Scientist: The target is the FAD assembly factor SdhE from Fusobacteriales: MKGWIEEYAILRKFIEKYCEEQDKNRLIEILNMKDRFLFKYFVNEFSKLKILNKMTEEELKEYKEKIMIYI

The starting antibody Fv is: VH: QVQLVQSGAEVKKPGSSVKVSCKASGYTFTSLFLSWVRQAPGQGLEYLGIIAADDGEANYNEKFKGRVTITADKSTSTAYMELSSLRSEDTAVYYCARRLPFTLKGSKEKDVWGQGTMVTVSS VL: DVVMTQSPLSLPVTLGQPASISCRSSQSVRRGEHLTLLYWFQQRPGQSPRRLIYEVSNRDSGVPDRFSGSGSGTDFTLKISRVEAEDVGVYYCMQGTIRSVTFGQGTKLEIK

The two are predicted to dock like this:
Amino acid sequence: MKGWIEEYAILRKFIEKYCEEQDKNRLIEILNMKDRFLFKYFVNEFSKLKILNKMTEEELKEYKEKIMIYI
Amino acid sequence: QVQLVQSGAEVKKPGSSVKVSCKASGYTFTSLFLSWVRQAPGQGLEYLGIIAADDGEANYNEKFKGRVTITADKSTSTAYMELSSLRSEDTAVYYCARRLPFTLKGSKEKDVWGQGTMVTVSS
Amino acid sequence: DVVMTQSPLSLPVTLGQPASISCRSSQSVRRGEHLTLLYWFQQRPGQSPRRLIYEVSNRDSGVPDRFSGSGSGTDFTLKISRVEAEDVGVYYCMQGTIRSVTFGQGTKLEIK
């Protein structure tokens, strides 16, 4: 199984910071399955969320450089 | 409108192979997963496997690993399921489905299923 | 393998009355405190399956609110508060997502 250790840490950070409690815990548990099939799907769906509008410029740059490359 | 259209019914002899096609339209083929599920006459649903359409990586139900091959052709937006060494108990309707491995809150995306393909295995 | 057992297998119901379908798993389908991989599907006569409920209790878009799901651990229930003629068909529970997916044997709902 291919690892995305840095990418998972970045996604977890933004989930914990910006997602509502009911979604936060569920999304973290989905990420913790560490499944290759889930990863690309997760990135695609997460990138559609309005929480990206809440990110600072530095956070959004990190997200685009490290995460959106998988879309 | 998202659609999955499958190839027509097949009659096969024991020991042969069958390849069922599933043509997708109405969404970006490479962005989602296609899975295959079968249903023997009068029986329930049985999962065969799933493919990521973008890179062709597949995951199979262990019961069928070694007999089933799932592939995807990006240029025609078509997935295929091939089952080898057919036996009478493989007689079933075979469905493809565009699966959502999980659903985000507020998403209007949902699973879409093909119309099914009857495969009859008889001598 | 996780075995999913549905009860009843045949469910005749009078129009307008409630219906309840049980699904039991041979082991927990809970993956964490907040994630349980349990789903419900409907298959109307002559049609392909359709997902109704994801992750125990969440209705898919366009599913009427008379359908509800509940349960935890190994015991799950699909309820229809008032059965309509269009609800005739076979209902399946399913566990898993990608690597280990199993269905219950189905519950045939009919109008008596």

Where do they meet?

Colleague: On a mostly helical surface, where target L27, I30, F37, L38, Y41 and F42 lie among charged residues. Binder positions carry H: or L: for heavy or light, numbered sequentially along each chain; target residues have no prefix. All structures and outcomes here are computed, not measured.

Scientist: Would H to E at position L:34, with I to L at L:98, strengthen the grip?

Colleague: No, the predicted grip weakens. In CDR-L1, L:E34 loses histidine's packing and side-chain hydrogen bond with E29, and may repel it. L:L98 keeps F37 and L38, though neither replacement is isolated.

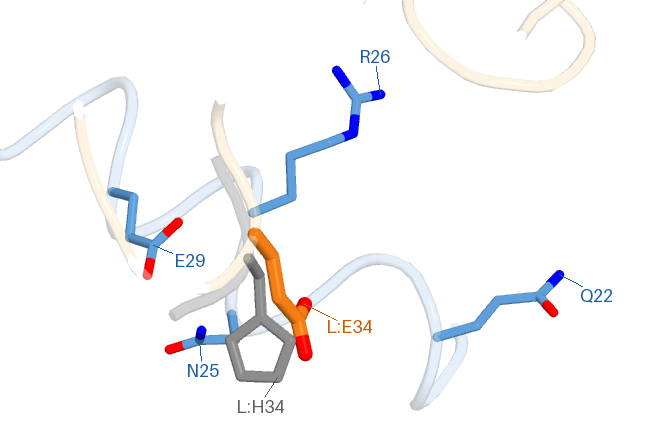
H to E at L:34 near N25, R26 and E29, with the old side chain gray, the new orange and the target blue. These views use one predicted model apiece and draw its polar contacts as dashes; the description keeps to bonds found in a majority of the models.

Scientist: Does L to I at H:100, with K to R at H:105, affect binding at all?

Colleague: Not really, the prediction is neutral. In CDR-H3, H:R105 adds a salt bridge to D23 while H:I100 nearly leaves Y41, perhaps an even trade.

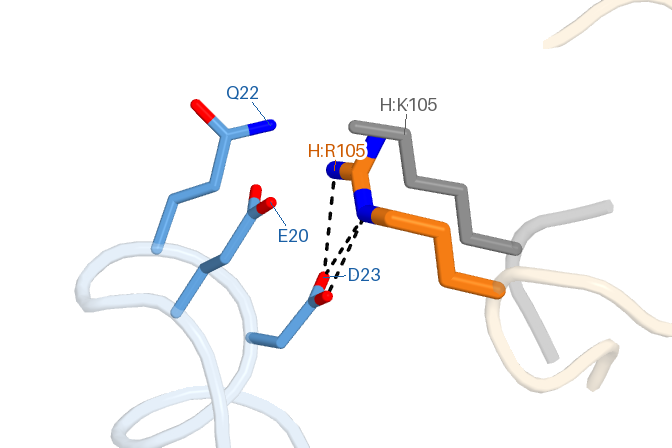
K to R at H:105 near E20, Q22 and D23.

Scientist: Would P to D at H:101, with E to V at L:33, help or hurt?

Colleague: Neither, as modelled. H:D101 still meets Y41 and gains a backbone hydrogen bond to it as H:F102 loses one. L:V33 keeps its backbone bond to E29.

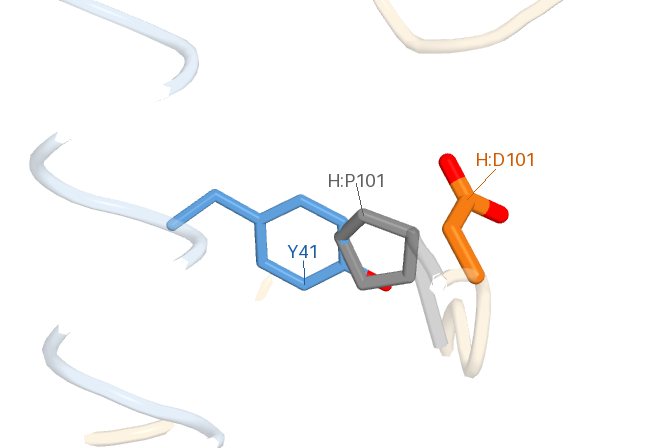
P to D at H:101 beside Y41, with the old binder laid onto the new pose.

Scientist: With F to Y at H:102, would the complex be more or less stable?

Colleague: Less stable, by prediction. The ring stays among I30, Y41 and F42 and adds a hydrogen bond to F42's backbone. Burying a hydroxyl in this greasy pocket probably costs more than that bond repays.

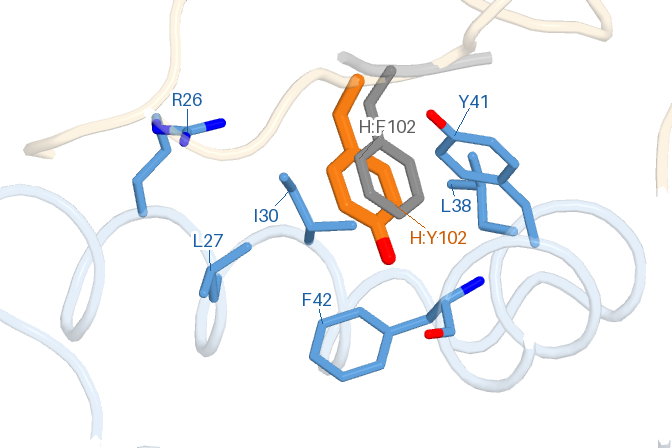
F to Y at H:102 among I30, Y41 and F42.

Scientist: Would F to Y at H:102, with K to Q at H:105, tighten binding?

Colleague: No, predicted binding weakens. Tyrosine bonds to the backbones of L38 and F42, apparently without enough benefit, and H:Q105 gives up lysine's packing against D23.

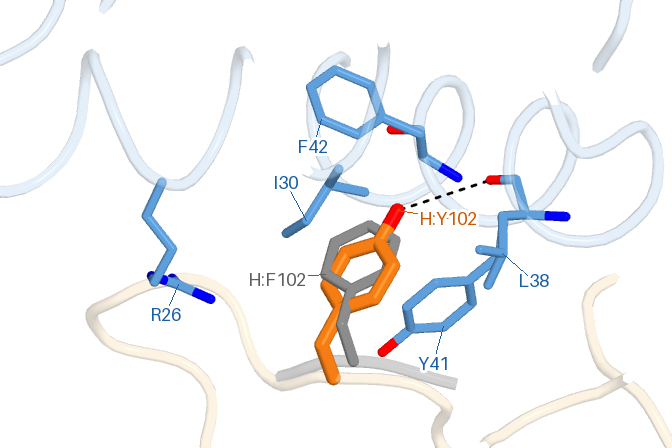
F to Y at H:102 near L38, Y41 and F42.

Scientist: Does D to G at H:54, with I to V at L:98, do anything?

Colleague: Yes, it strengthens predicted binding, and this mutant becomes the working design. CDR-H2 loses the salt bridge from H:54 to K40, while the smaller L:V98 in CDR-L3 retains F37 and L38. These contacts don't explain the gain.

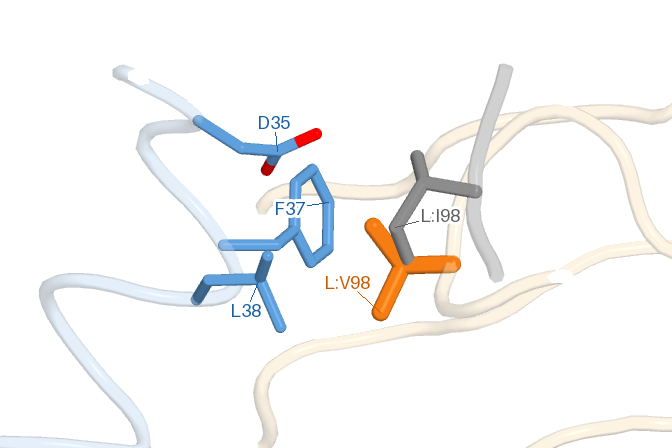
I to V at L:98 near D35, F37 and L38.

Scientist: Would A to L at H:52, with P to F at H:101, help or hurt?

Colleague: Neither, in the prediction. H:L52 reaches K40, H:F101 rests on Y41 as proline does, and H:R99 pairs with E45 but approaches the like-charged K48.

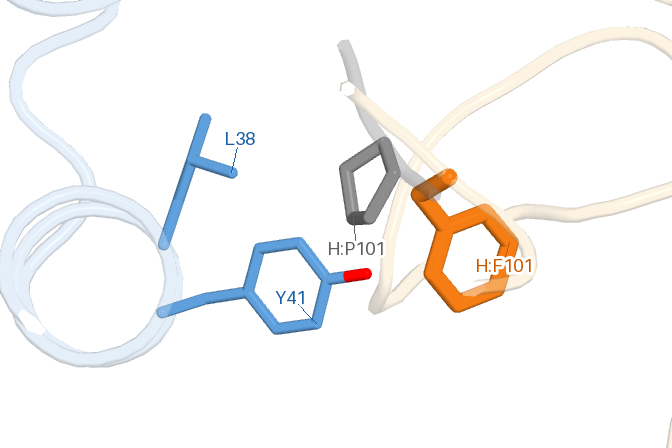
P to F at H:101 beside L38 and Y41.

Scientist: With I to Y at H:50 and L to P at L:37, does stability rise or fall?

Colleague: Predicted stability falls sharply. H:Y50 keeps F37, but H:N59 loses it, and L:P37 lets go of M33. Tyrosine may crowd its neighbours, or proline may distort CDR-L1.

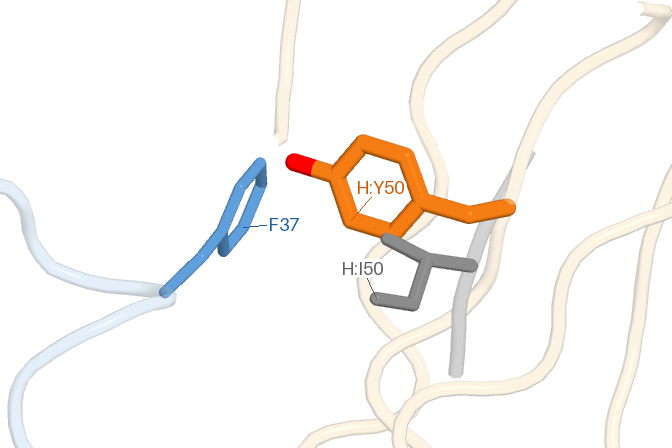
I to Y at H:50 beside F37.

Scientist: Would T to S at H:30, with S to L at H:31, strengthen the grip?

Colleague: No, computed binding stays roughly level. In CDR-H1, H:30 still lacks a lasting contact, and H:L31 settles against N44 without evident benefit.

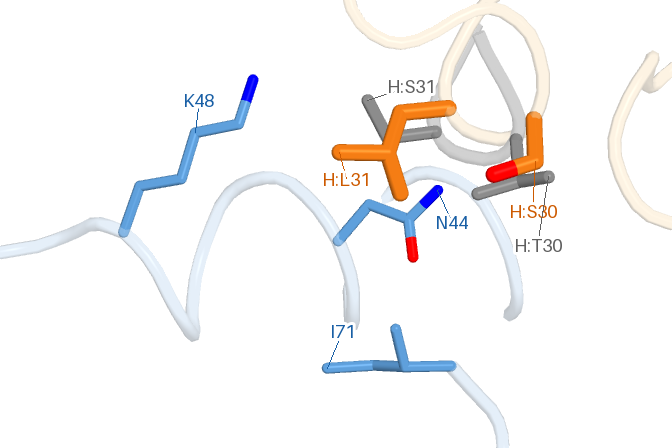
T to S at H:30 and S to L at H:31, with N44 and K48.

Scientist: Does G to Y at L:32 change binding?

Colleague: Yes, it weakens predicted binding. Glycine only grazes E29, whereas tyrosine lies against E29 and N32 and bonds to N32's backbone. Possibly the loop needs glycine's flexibility more than added contact.

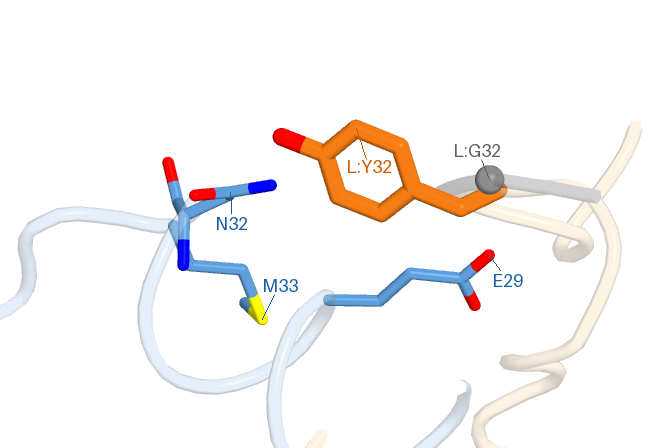
G to Y at L:32 near E29, N32 and M33.

Scientist: Would R to Y at L:31 help or hurt?

Colleague: Neither is expected. Tyrosine leans on M33, which arginine merely brushes, but this CDR-L1 contact seems to add little.

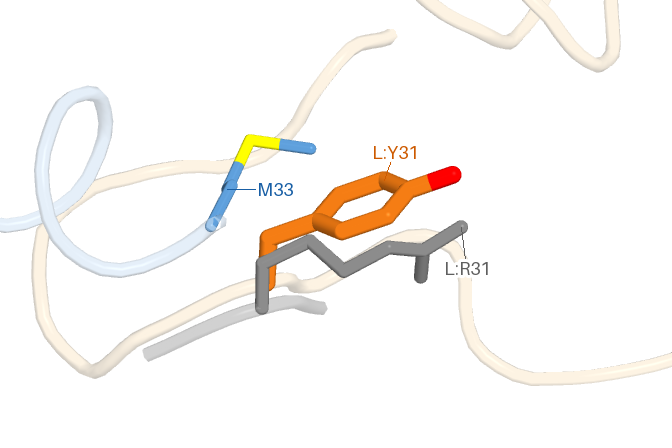
R to Y at L:31 beside M33.

Scientist: With I to V at H:51, is the complex more or less stable?

Colleague: About equally stable, as modelled. Both side chains hardly reach F37, so there is probably little to lose.

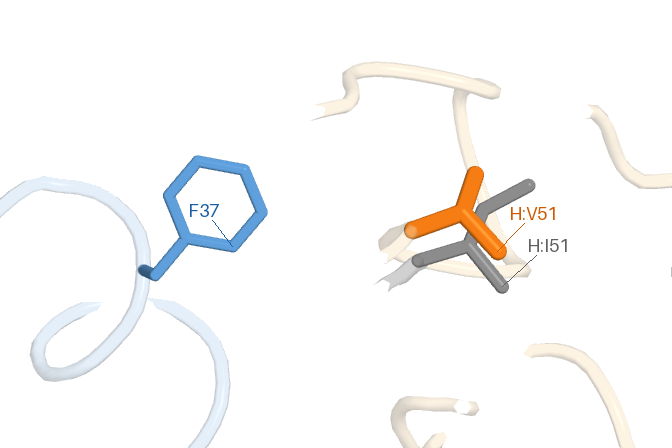
I to V at H:51 near F37.

Scientist: Would F to L at H:102 tighten the grip?

Colleague: No, predicted binding is about unchanged. Leucine keeps L27, Y41 and F42, losing I30 and the backbone bond to Y41. The pocket apparently doesn't require an aromatic ring.

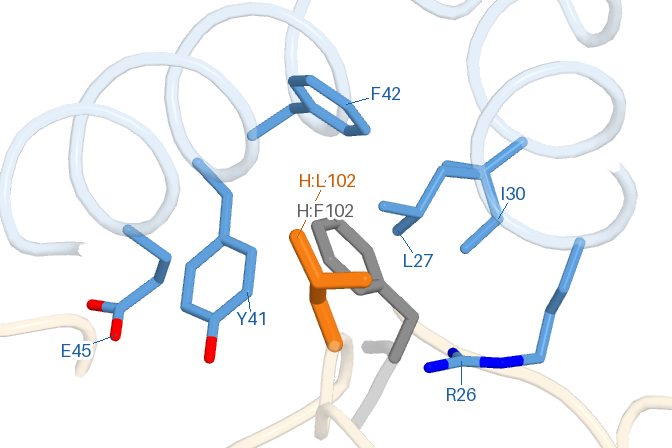
F to L at H:102 among L27, I30, Y41 and F42.

Scientist: Does P to F at H:101, with E to R at L:33, do anything?

Colleague: Yes, predicted binding strengthens, and both replacements join the working design. H:F101 keeps Y41, L:R33 keeps the backbone bond to E29, and H:R99 gains a salt bridge to E45. Arginine may suit the acidic E29 better than glutamate does, but neither replacement appears alone.

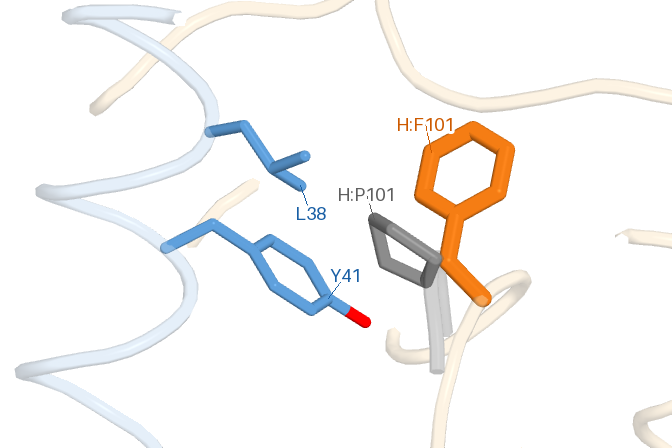
P to F at H:101 near L38 and Y41.

Scientist: Would F to Y at H:102, with L to W at L:35, help or hurt?

Colleague: Hurt badly, by prediction. H:Y102 loses F42 and E45. L:W35 spreads onto R26 and M33 but forfeits its backbone bond to E29, and L:L37 loses M33. Its bulk may compound the hydroxyl's cost.

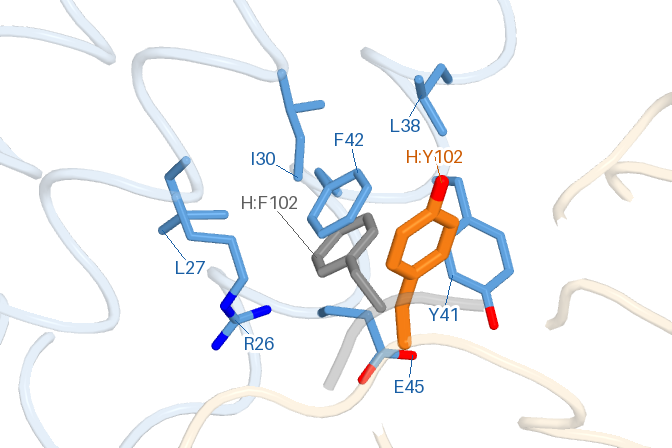
F to Y at H:102 with I30, L38, Y41, F42 and E45.

Scientist: With A to W at H:58 and N to M at H:59, does stability rise or fall?

Colleague: Computed stability stays similar. H:M59 lies against F37 as asparagine does, and H:W58, despite its size, only skims it.

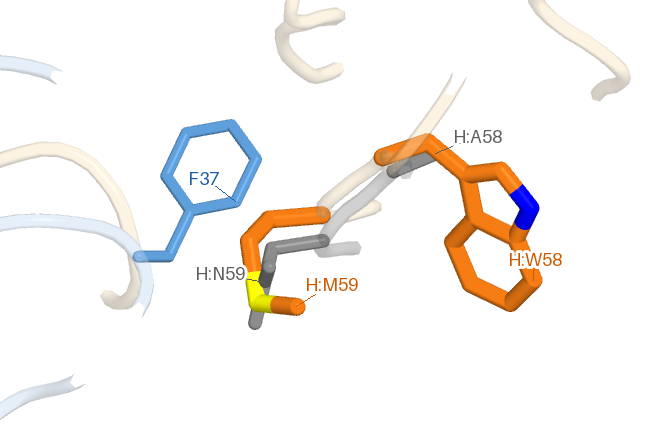
A to W at H:58 and N to M at H:59 near F37.

Scientist: Would R to L at H:99 strengthen the grip?

Colleague: Yes, predicted binding strengthens, making this the working design. Arginine pairs with E45 but sits near K48; leucine just grazes Y41. Meanwhile H:S31 gains a backbone bond to K48, and H:E57 regains a salt bridge to R36. Removing the charge plausibly eases repulsion and lets neighbouring loops settle.

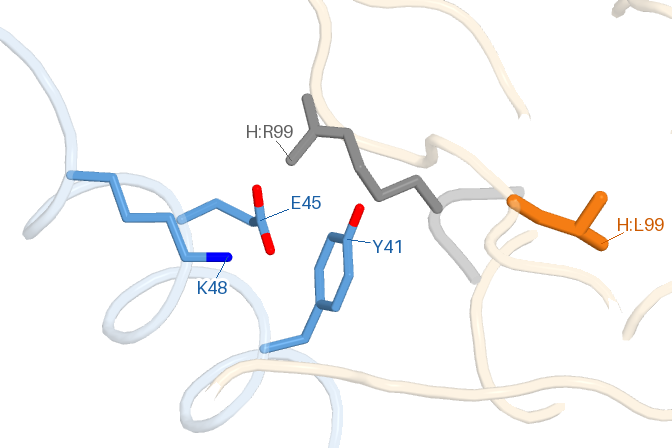
R to L at H:99 near Y41, E45 and K48.

Scientist: Does Y to E at H:27, with F to W at H:102, affect binding?

Colleague: Not really, it's neutral as modelled. Tryptophan keeps phenylalanine's pocket contacts and adds I30, while H:R98 loses its salt bridge to E45. H:27 stays at the fringe, near K48.

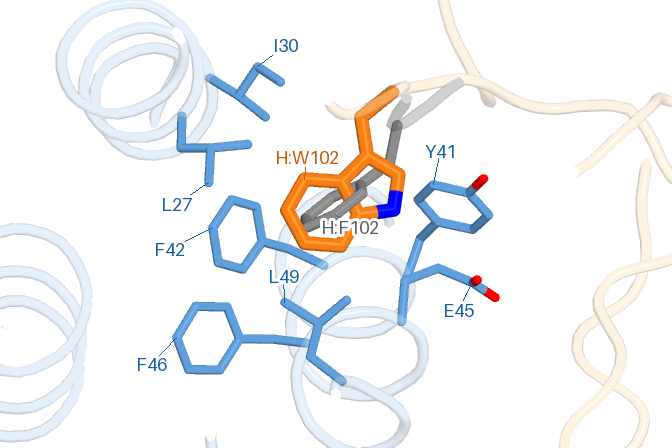
F to W at H:102 among L27, I30, Y41, F42 and F46.

Scientist: Which design is best overall?

Colleague: The one carrying H:G54, H:L99, H:F101, L:R33 and L:V98, predicted to bind far better than the start: VH: QVQLVQSGAEVKKPGSSVKVSCKASGYTFTSLFLSWVRQAPGQGLEYLGIIAAGDGEANYNEKFKGRVTITADKSTSTAYMELSSLRSEDTAVYYCARLLFFTLKGSKEKDVWGQGTMVTVSS VL: DVVMTQSPLSLPVTLGQPASISCRSSQSVRRGRHLTLLYWFQQRPGQSPRRLIYEVSNRDSGVPDRFSGSGSGTDFTLKISRVEAEDVGVYYCMQGTVRSVTFGQGTKLEIK

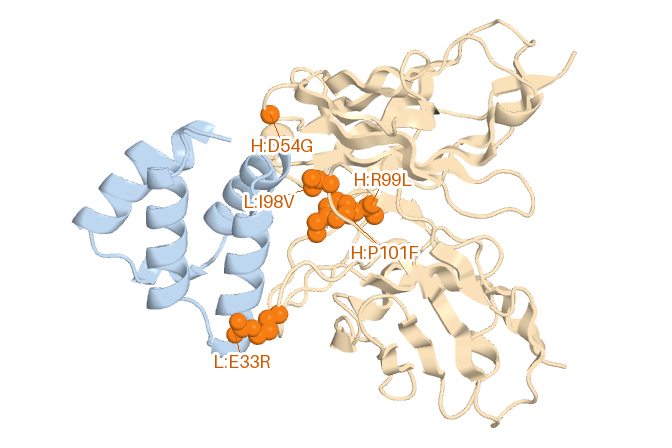
The final complex, with the target pale blue, the binder pale orange and side chains differing from the start as orange spheres.

Scientist: So what does this target want from a binder?

Colleague: The predictions favor a hydrophobic centre. H:102 fills the pocket lined by L27, Y41 and F42, where phenylalanine, leucine and, in a paired mutant, tryptophan fare similarly. H:F101 covers Y41, H:L104 meets L27 and L49, and H:F33, H:I50 and L:V98 surround F37.

At the rim, they favor backbone bonds from L:33 through L:35 to E29, histidine at L:34, and leucine over arginine at H:99. Complementary charges complete the modelled interface: H:D55 and H:E57 face K40, with H:E57 also reaching R36, while L:E55 faces R26 and L:R99 faces D35.

They disfavor tyrosine at H:102 or L:32, despite its extra hydrogen bonds. Glutamate at L:34, tryptophan at L:35, proline at L:37 and tyrosine at H:50 also look risky, though each appears only alongside another replacement.